# Designing an antibody Fv against Niastella yeongjuensis acylphosphatase

The target is acylphosphatase from Niastella yeongjuensis: MEQTISITVIGLVQGVYYRQSTKEKALELGISGIVKNLPNGNVHILATGTAHQLDELVHWCKQGPPHAKVNSVNVEPMEKQVFMSFVIQRS

The starting Fv, numbered sequentially along each chain: VH: QVQLQQSRAELARPGASVKMSCKASGYTSTGEGMQWVKQRPGQALEWIGYIYPGDGDTKNNQKFKDKATLTADKSSSTAYMQLSSLTSDDSAVYYCARNHDDGIYWGQGTTLTVSS VL: DIVLTQSPAILSVTPGDSVSLSCRASQSVDDEFHWYQQRSHESPRLLITYATLLQSGIPSRFSGNGSGTDFTLNINSVETEDFGMYFCQQDRRGRYTFGGGTKLEIK

Here is the predicted structure of the unmutated complex.
Amino acid sequence: MEQTISITVIGLVQGVYYRQSTKEKALELGISGIVKNLPNGNVHILATGTAHQLDELVHWCKQGPPHAKVNSVNVEPMEKQVFMSFVIQRS
Amino acid sequence: QVQLQQSRAELARPGASVKMSCKASGYTSTGEGMQWVKQRPGQALEWIGYIYPGDGDTKNNQKFKDKATLTADKSSSTAYMQLSSLTSDDSAVYYCARNHDDGIYWGQGTTLTVSS
Amino acid sequence: DIVLTQSPAILSVTPGDSVSLSCRASQSVDDEFHWYQQRSHESPRLLITYATLLQSGIPSRFSGNGSGTDFTLNINSVETEDFGMYFCQQDRRGRYTFGGGTKLEIK
Repeated sequence: MEQTISITVIGLVQGVYYRQSTKEKALELGISGIVKNLPNGNVHILATGTAHQLDELVHWCKQGPPHAKVNSVNVEPMEKQVFMSFVIQRS
Repeated sequence: QVQLQQSRAELARPGASVKMSCKASGYTSTGEGMQWVKQRPGQALEWIGYIYPGDGDTKNNQKFKDKATLTADKSSSTAYMQLSSLTSDDSAVYYCARNHDDGIYWGQGTTLTVSS
Repeated sequence: DIVLTQSPAILSVTPGDSVSLSCRASQSVDDEFHWYQQRSHESPRLLITYATLLQSGIPSRFSGNGSGTDFTLNINSVETEDFGMYFCQQDRRGRYTFGGGTKLEIK
């Protein structure tokens, strides 16, 4: 029943603790995956969970942490991937 | 290459105010927070507070609530800190710092000397 | 506020020795933890970010480990340029706090 999605968050989302807050939210929801900063200023998430869990994560992503200004959230289905936990991928 | 350039050293009298600046260059993101830190000679670093220029939000360490006022000008990528009612305890080096691309970048510091 | 406690306050060694510096946080900071070197009259120099990530231009004799509350900076085969002050720092939720420092000095 689990699926994997790719989430791209566009806006003023780097340098505002977005990745750290995403990790906290994902762990609260029971979601596994990876979050990272992209060179273009966006944040990218690969998330594996149930449809309900992933819907809740995407809803949160539209708001983000207090100092973020999210312009758009683009979601794409992905082939299923298994992650052991939710981690921040640091360069 | 991101750089933080701070204003020149200041000499002030007790009771005065000074305003120092920190300009970000090399990369013009204006949404990232700017942090301010104090270091007296031979002492540990103390966090003063931050400002997020994107929404204008600030937070000060309680110790600096009535001492430091943080502002920013997004169009010039410059953050400011005003220190008021100066005393000799305010003599220190003041740094700005910013989290960027999984690093923390520091300015060169601005030395403030308060003397009668 | 999250308090960072560094030990020892002073560490006296001979060049070539290997040393470990300790920093303990009063509550978990996950991996939002950083190590700095500071020489007299200079701004802090970031050595290790996020507990373990060596910064570009920092010699590989420096390394960091730990997560949560207990963190260690290792210096293998101390060189004469390594003497000076070392600080730990955390930035959880954008609020910086710093350790009191460890002075690494020549024996």

Every structure and every effect on binding described here is computed, not measured.

## Round 1: heavy N99L

What happens when leucine replaces asparagine in CDR-H3? Predicted binding is stronger, and this design becomes the baseline.

Heavy N99 only grazes G15 and Y17 in a target loop, whereas leucine rests against Y17. A nonpolar side chain probably suits that aromatic ring better than an amide does. Heavy Y50 also gains a hydrogen bond to target H67, while heavy E32 eases away from target G15.

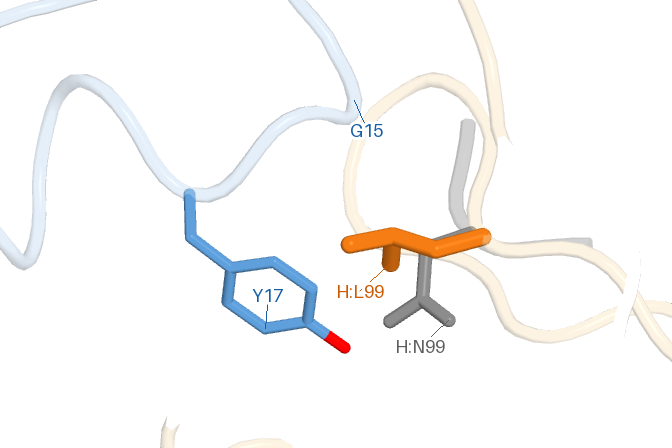
Heavy N99L beside target G15 and Y17, with the old side chain gray, the new one orange and target residues blue. Throughout, dashed lines are the polar contacts of just the one model drawn; only those that persist from model to model count as bonds in the text.

## Round 2: heavy Y52Q and G54N

How does CDR-H2 take to a pair of amides? The modelled interface deteriorates sharply, so neither is kept.

In the baseline, heavy Y52 lies against target V16 and H67, and the backbone of heavy G54 hydrogen-bonds to target K69. The variant cannot be placed reliably, so its contacts are unknown. Losing the aromatic ring is a plausible cause, but the two mutations cannot be separated.

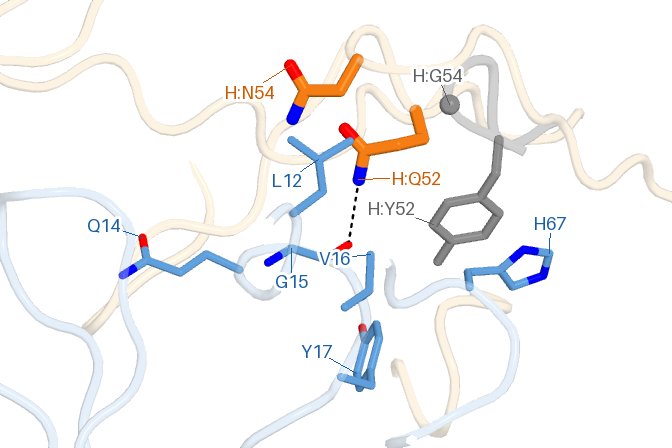
Heavy Y52Q and G54N with target L12, the Q14 to Y17 stretch and H67.

## Round 3: heavy Y52F and L99Q

What about phenylalanine in CDR-H2 together with glutamine in CDR-H3? The pair is expected to reduce affinity and is set aside.

Heavy F52 preserves the contacts with target V16 and H67 and also reaches Y17. Heavy Q99 exchanges leucine's nonpolar contact with target Y17 for a hydrogen bond. That exchange may be the cost, though this round alone cannot show it.

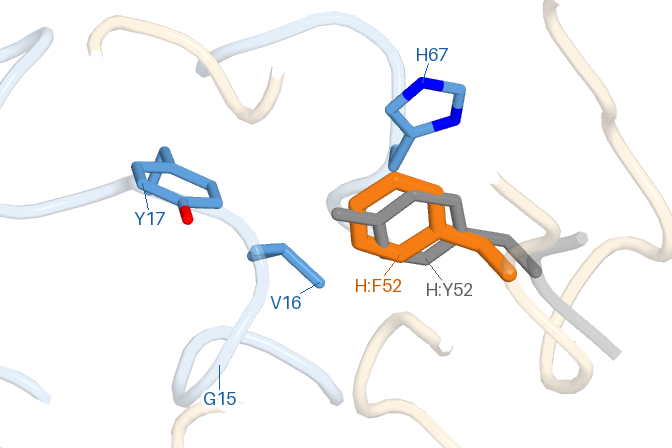
Heavy Y52F near target G15, V16, Y17 and H67.

## Round 4: heavy E32D and G54H, light Y96W

Where do simultaneous mutations in CDR-H1, CDR-H2 and CDR-L3 lead? The design is predicted to bind better, and all three enter the baseline.

Heavy H54 gives up glycine's backbone bond to target K69, but leans on L12 in a target strand and hydrogen-bonds to the backbone of target H67. Heavy D32 skims target Q14 and G15, and light W96 skims target Y17, much as their predecessors do. Light R93 and G94 newly engage target Y17, while heavy Y50 lies less closely against target H67. The histidine is a tempting explanation, but no mutation is isolated here.

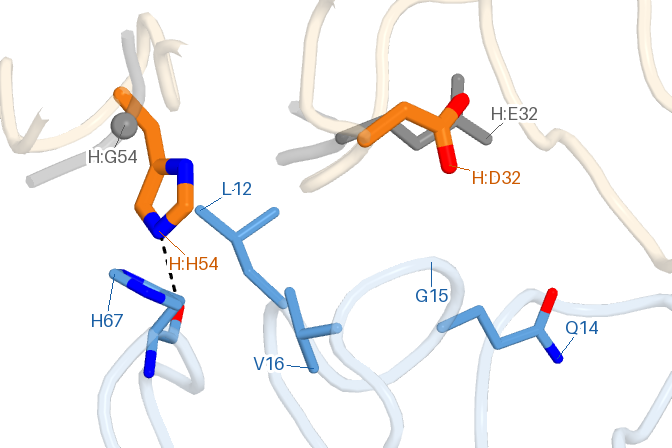
Heavy G54H and E32D with target L12, Q14, G15, V16 and H67.

## Round 5: heavy G33Y

What does a tyrosine do in place of this CDR-H1 glycine? It is predicted to be tolerated without a clear gain, and the baseline keeps glycine.

Heavy G33 hardly reaches target G15. Tyrosine contacts target Y17 and H67 and hydrogen-bonds to the latter. However, heavy Y50 and H54 lose their hydrogen bonds to target H67, and heavy D102 loses its bond to the backbone of target S91. The gains and losses appear to cancel.

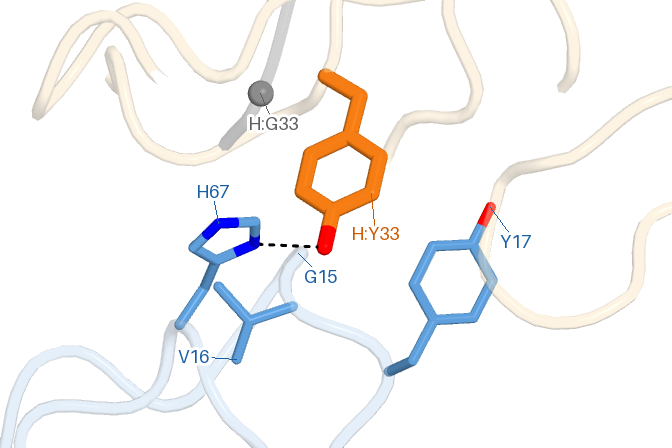
Heavy G33Y near target G15, V16, Y17 and H67.

## Round 6: heavy G33Y and Y52F

And if that tyrosine comes with phenylalanine at heavy 52? The modelled interface improves, and both mutations are carried forward.

Heavy Y33 makes the same contacts as in round 5, and the same hydrogen bonds disappear. Now, though, heavy F52 adds target L12 to V16 and H67, and heavy D32 forms a backbone-to-backbone hydrogen bond with target G15. Only Y52F separates the two rounds, so it earns the credit in the presence of heavy Y33. Dropping the hydroxyl may let the ring settle among the target's aliphatic side chains.

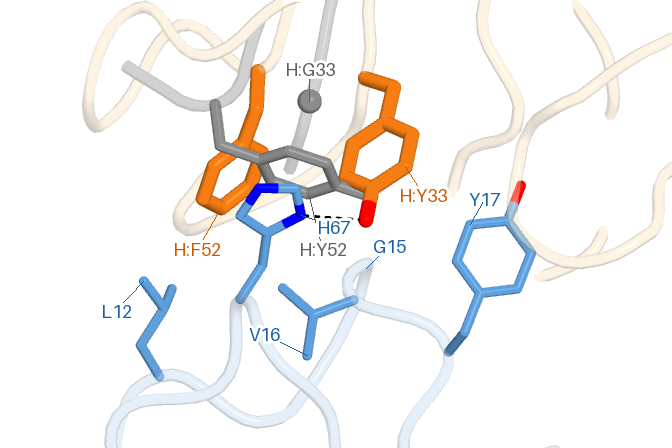
Heavy Y52F and G33Y with target L12, G15, V16, Y17 and H67.

## Round 7: heavy L99Q

How does the CDR-H3 glutamine fare alone? Predicted binding is weaker, so leucine stays.

Heavy Q99 again hydrogen-bonds to target Y17 where leucine lay against it, and no other contact changes. An amide must shed water to enter an interface, and the new bond may not repay that cost. This fits round 1, where leucine is also preferred to an amide.

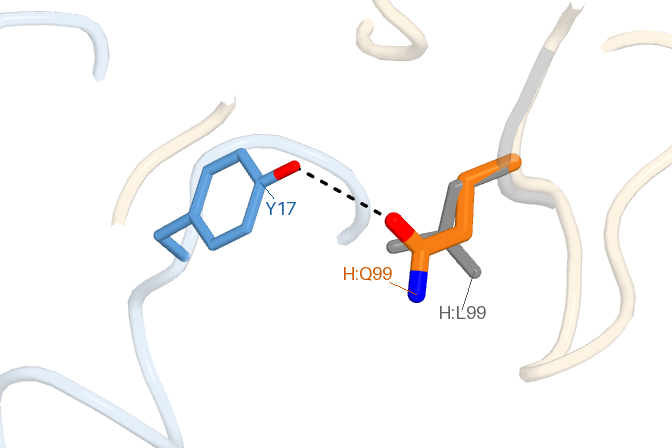
Heavy L99Q next to target Y17.

## Round 8: heavy G31D and L99Q

What if an aspartate in CDR-H1 accompanies the glutamine? The combination is predicted to be damaging and is dropped.

Heavy G31 brushes target L12, Q14 and G15, but aspartate finds no lasting partner. Heavy Q99 scarcely meets target Y17, light D91 lets go of that residue, and heavy D32 loses its bond to target G15. Since L99Q is unfavorable alone, the aspartate's share is unclear.

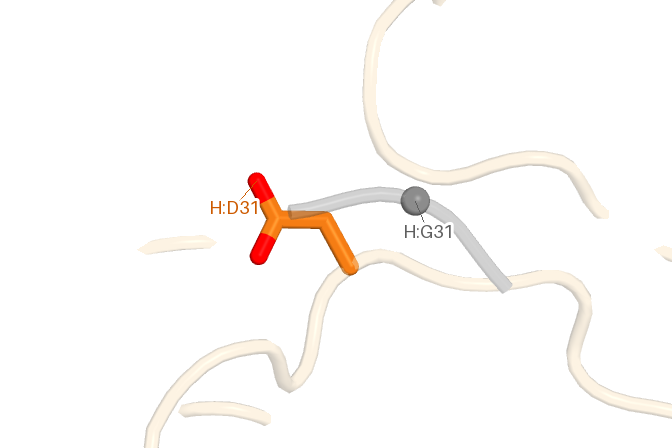
Heavy G31D, with the old binder laid onto the new pose and no target residue close enough to draw.

## Round 9: light L53I

Does it matter where this CDR-L2 side chain branches? Expected affinity is about the same, and the baseline is unchanged.

Light L53 only grazes target R90, and isoleucine makes no consistent contact. So marginal a position probably has little to lose.

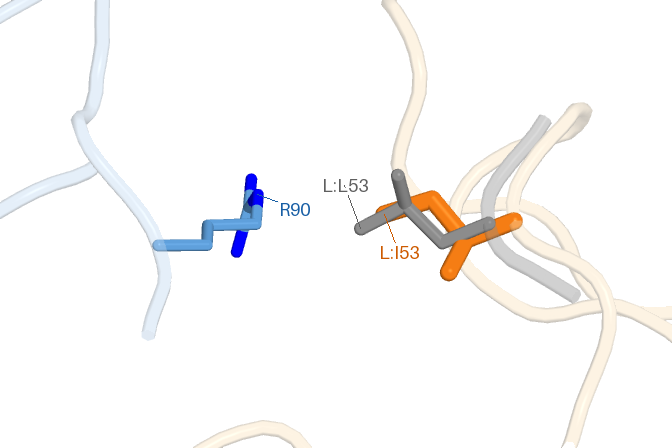
Light L53I near target R90.

## Round 10: heavy D102W

What comes of trading a CDR-H3 acid for a large aromatic ring? The variant is predicted to bind worse, and aspartate is retained.

Heavy D102 forms salt bridges with R19 in a target helix and R90 in a target loop. Neutral tryptophan cannot replace them and finds no stable contact. Heavy D101 picks up target R19, but heavy D32 and L99 lose their holds on target G15 and Y17. A compact negative charge appears to suit these arginines.

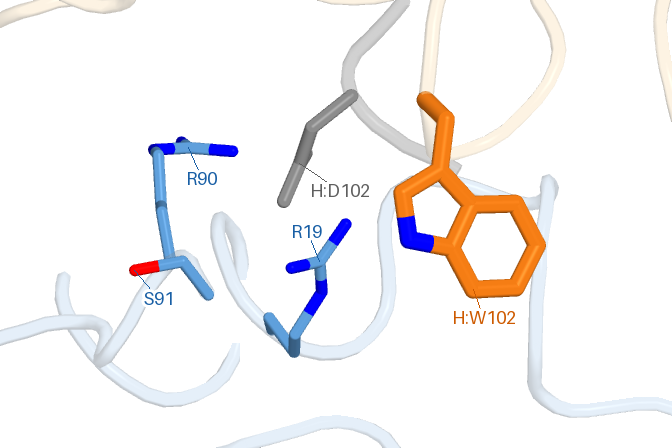
Heavy D102W with target R19, R90 and S91.

## Round 11: heavy S29F, G31D and L99Q

What follows when a CDR-H1 phenylalanine joins the round 8 pair? The set is expected to reduce affinity, and none of it is adopted.

Heavy 29 stays clear of the target as either residue. Heavy D31 now touches target L12, and heavy Q99 hydrogen-bonds to target Y17. Heavy D101 gains polar contacts with target G15, R19 and N37, while heavy D102 loses target R19 and heavy D32 loses its bond to target G15. The new contacts apparently fail to offset these losses and the missing leucine.

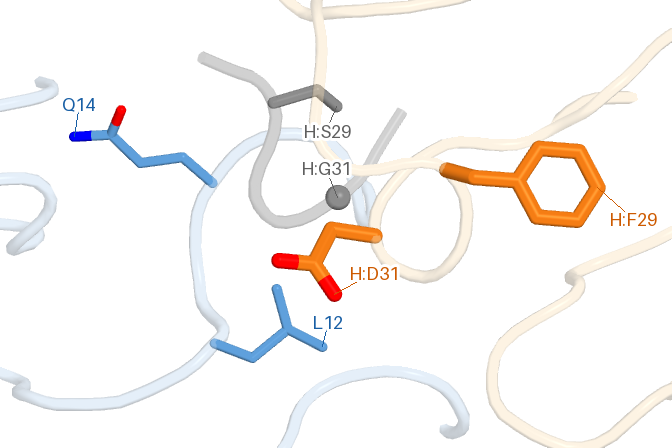
Heavy G31D and S29F near target L12 and Q14.

## Round 12: heavy G31D and L99Q, light L53I

How does that pair behave with the CDR-L2 isoleucine instead? The modelled interface deteriorates, leaving the baseline in place.

Heavy D31 and light I53 lose their predecessors' faint contacts, and heavy Q99 only skims target Y17. Heavy D102 regains the backbone of target S91, but heavy D32 loses its bond to target G15. With L53I neutral alone, the heavy mutations are the likelier cause.

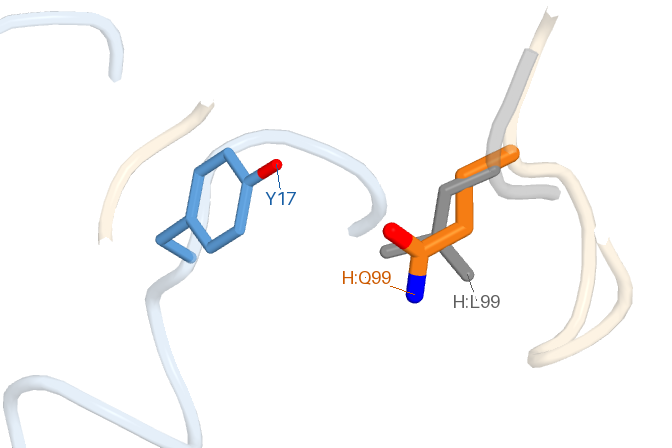
Heavy L99Q beside target Y17.

## Round 13: heavy G31D and H54G

What if the CDR-H1 aspartate comes with a return to glycine in CDR-H2? Predicted binding is weaker, so both are discarded.

Heavy H54 rests against target L12 and K69 in the baseline, and glycine has no side chain to do so. Heavy D31 again lacks a partner. The bond between heavy D32 and target G15 vanishes, as in every G31D variant, hinting that glycine helps CDR-H1 fit. Either mutation could be responsible.

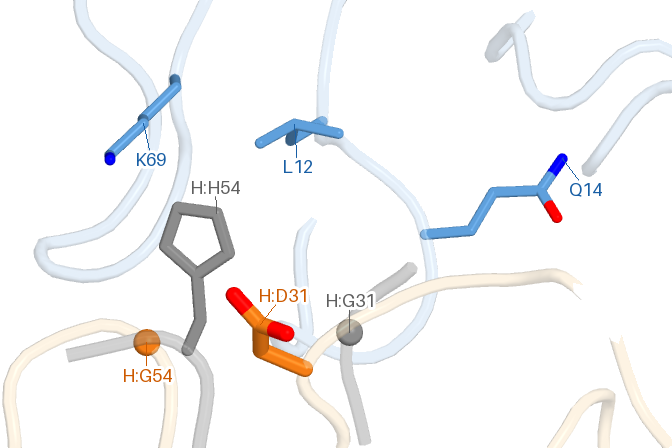
Heavy H54G and G31D with target L12, Q14 and K69.

## Round 14: heavy D57H and light R93W

How do rings fare in place of charged residues in CDR-H2 and CDR-L3? Together they are predicted to be damaging and are not kept.

Heavy H57 still touches target H67 but lacks aspartate's hydrogen bond. Light W93 keeps arginine's contacts with target Y17 and Q20 and spreads onto S21 and E24 in the helix, forfeiting the E24 salt bridge. Heavy D101 and D102 gain bonds to target S91, but heavy L99 and light D91 loosen their grip on target Y17, and light Y50 loses its hydrogen bond to target R90. The blame cannot be assigned to either mutation.

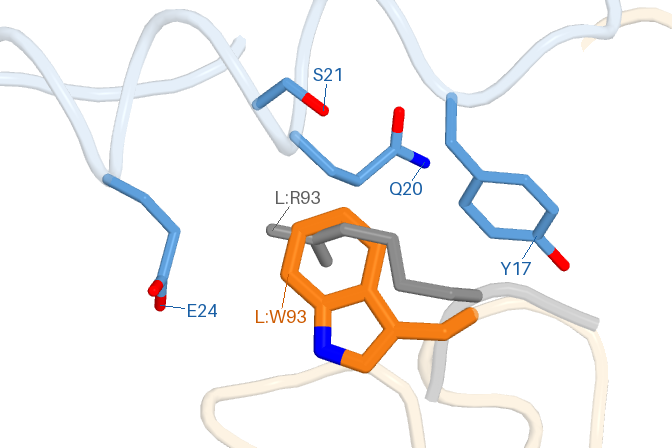
Light R93W with target Y17, Q20, S21 and E24.

## Round 15: light R93S

What does a small serine do at that CDR-L3 position? It is predicted to be tolerated, with no clear advantage, so arginine remains.

Light S93 keeps target Y17 but loses Q20 and the E24 salt bridge. Light Y50 again loses its bond to target R90, and heavy D101 and D102 gain bonds to target S91. The bridge seems dispensable, perhaps because light R92 also pairs with target E24. Its loss alone is therefore unlikely to explain round 14.

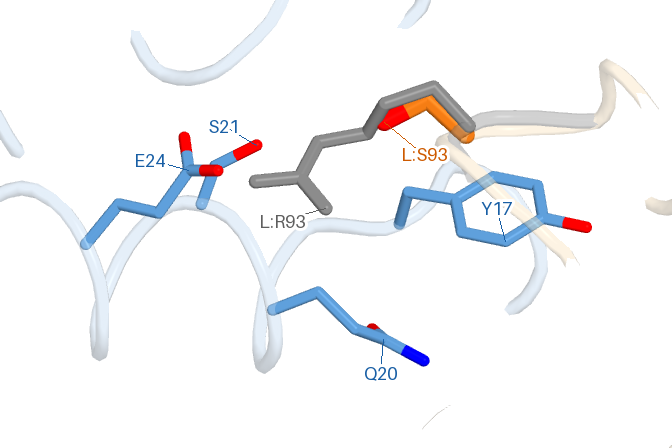
Light R93S with target Y17, Q20, S21 and E24.

## The final design

The best design is the round 6 baseline, carrying heavy E32D, G33Y, Y52F, G54H and N99L with light Y96W. It is predicted to bind far better than the start, with a confidently modelled interface.

Its sequence is: VH: QVQLQQSRAELARPGASVKMSCKASGYTSTGDYMQWVKQRPGQALEWIGYIFPHDGDTKNNQKFKDKATLTADKSSSTAYMQLSSLTSDDSAVYYCARLHDDGIYWGQGTTLTVSS VL: DIVLTQSPAILSVTPGDSVSLSCRASQSVDDEFHWYQQRSHESPRLLITYATLLQSGIPSRFSGNGSGTDFTLNINSVETEDFGMYFCQQDRRGRWTFGGGTKLEIK

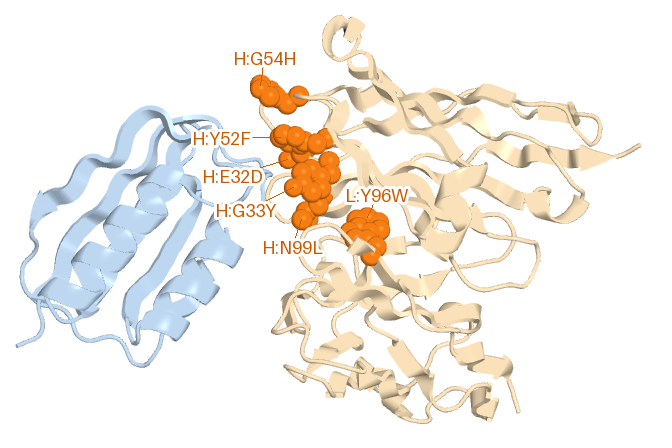
The whole final complex, with the target pale blue, the binder pale orange and side chains that differ from the start as orange spheres.

## What this target wants

The predictions favor nonpolar and aromatic side chains around target L12, V16, Y17 and H67: leucine at heavy 99, and phenylalanine at heavy 52 alongside tyrosine at heavy 33. Heavy H54 extends this patch to target K69. Hydrogen bonds frame it, from heavy D32 to target G15, heavy D57 to target H67, and light D91 and G94 to target Y17.

They also favor an acid at heavy 102, facing target R19 and R90. Light D31 and E32 pair with target R90, light D30 with target K23 and light R92 with target E24, although these positions go untested. Light 53 and 93 each accept a substitution with little predicted change.

The clearest things to avoid are an amide at heavy 99 and tryptophan at heavy 102. Amides at heavy 52 and 54 together give a large predicted loss, while heavy G31D and the pairing of heavy D57H with light R93W are disfavored only as combinations in which the individual effects remain uncertain.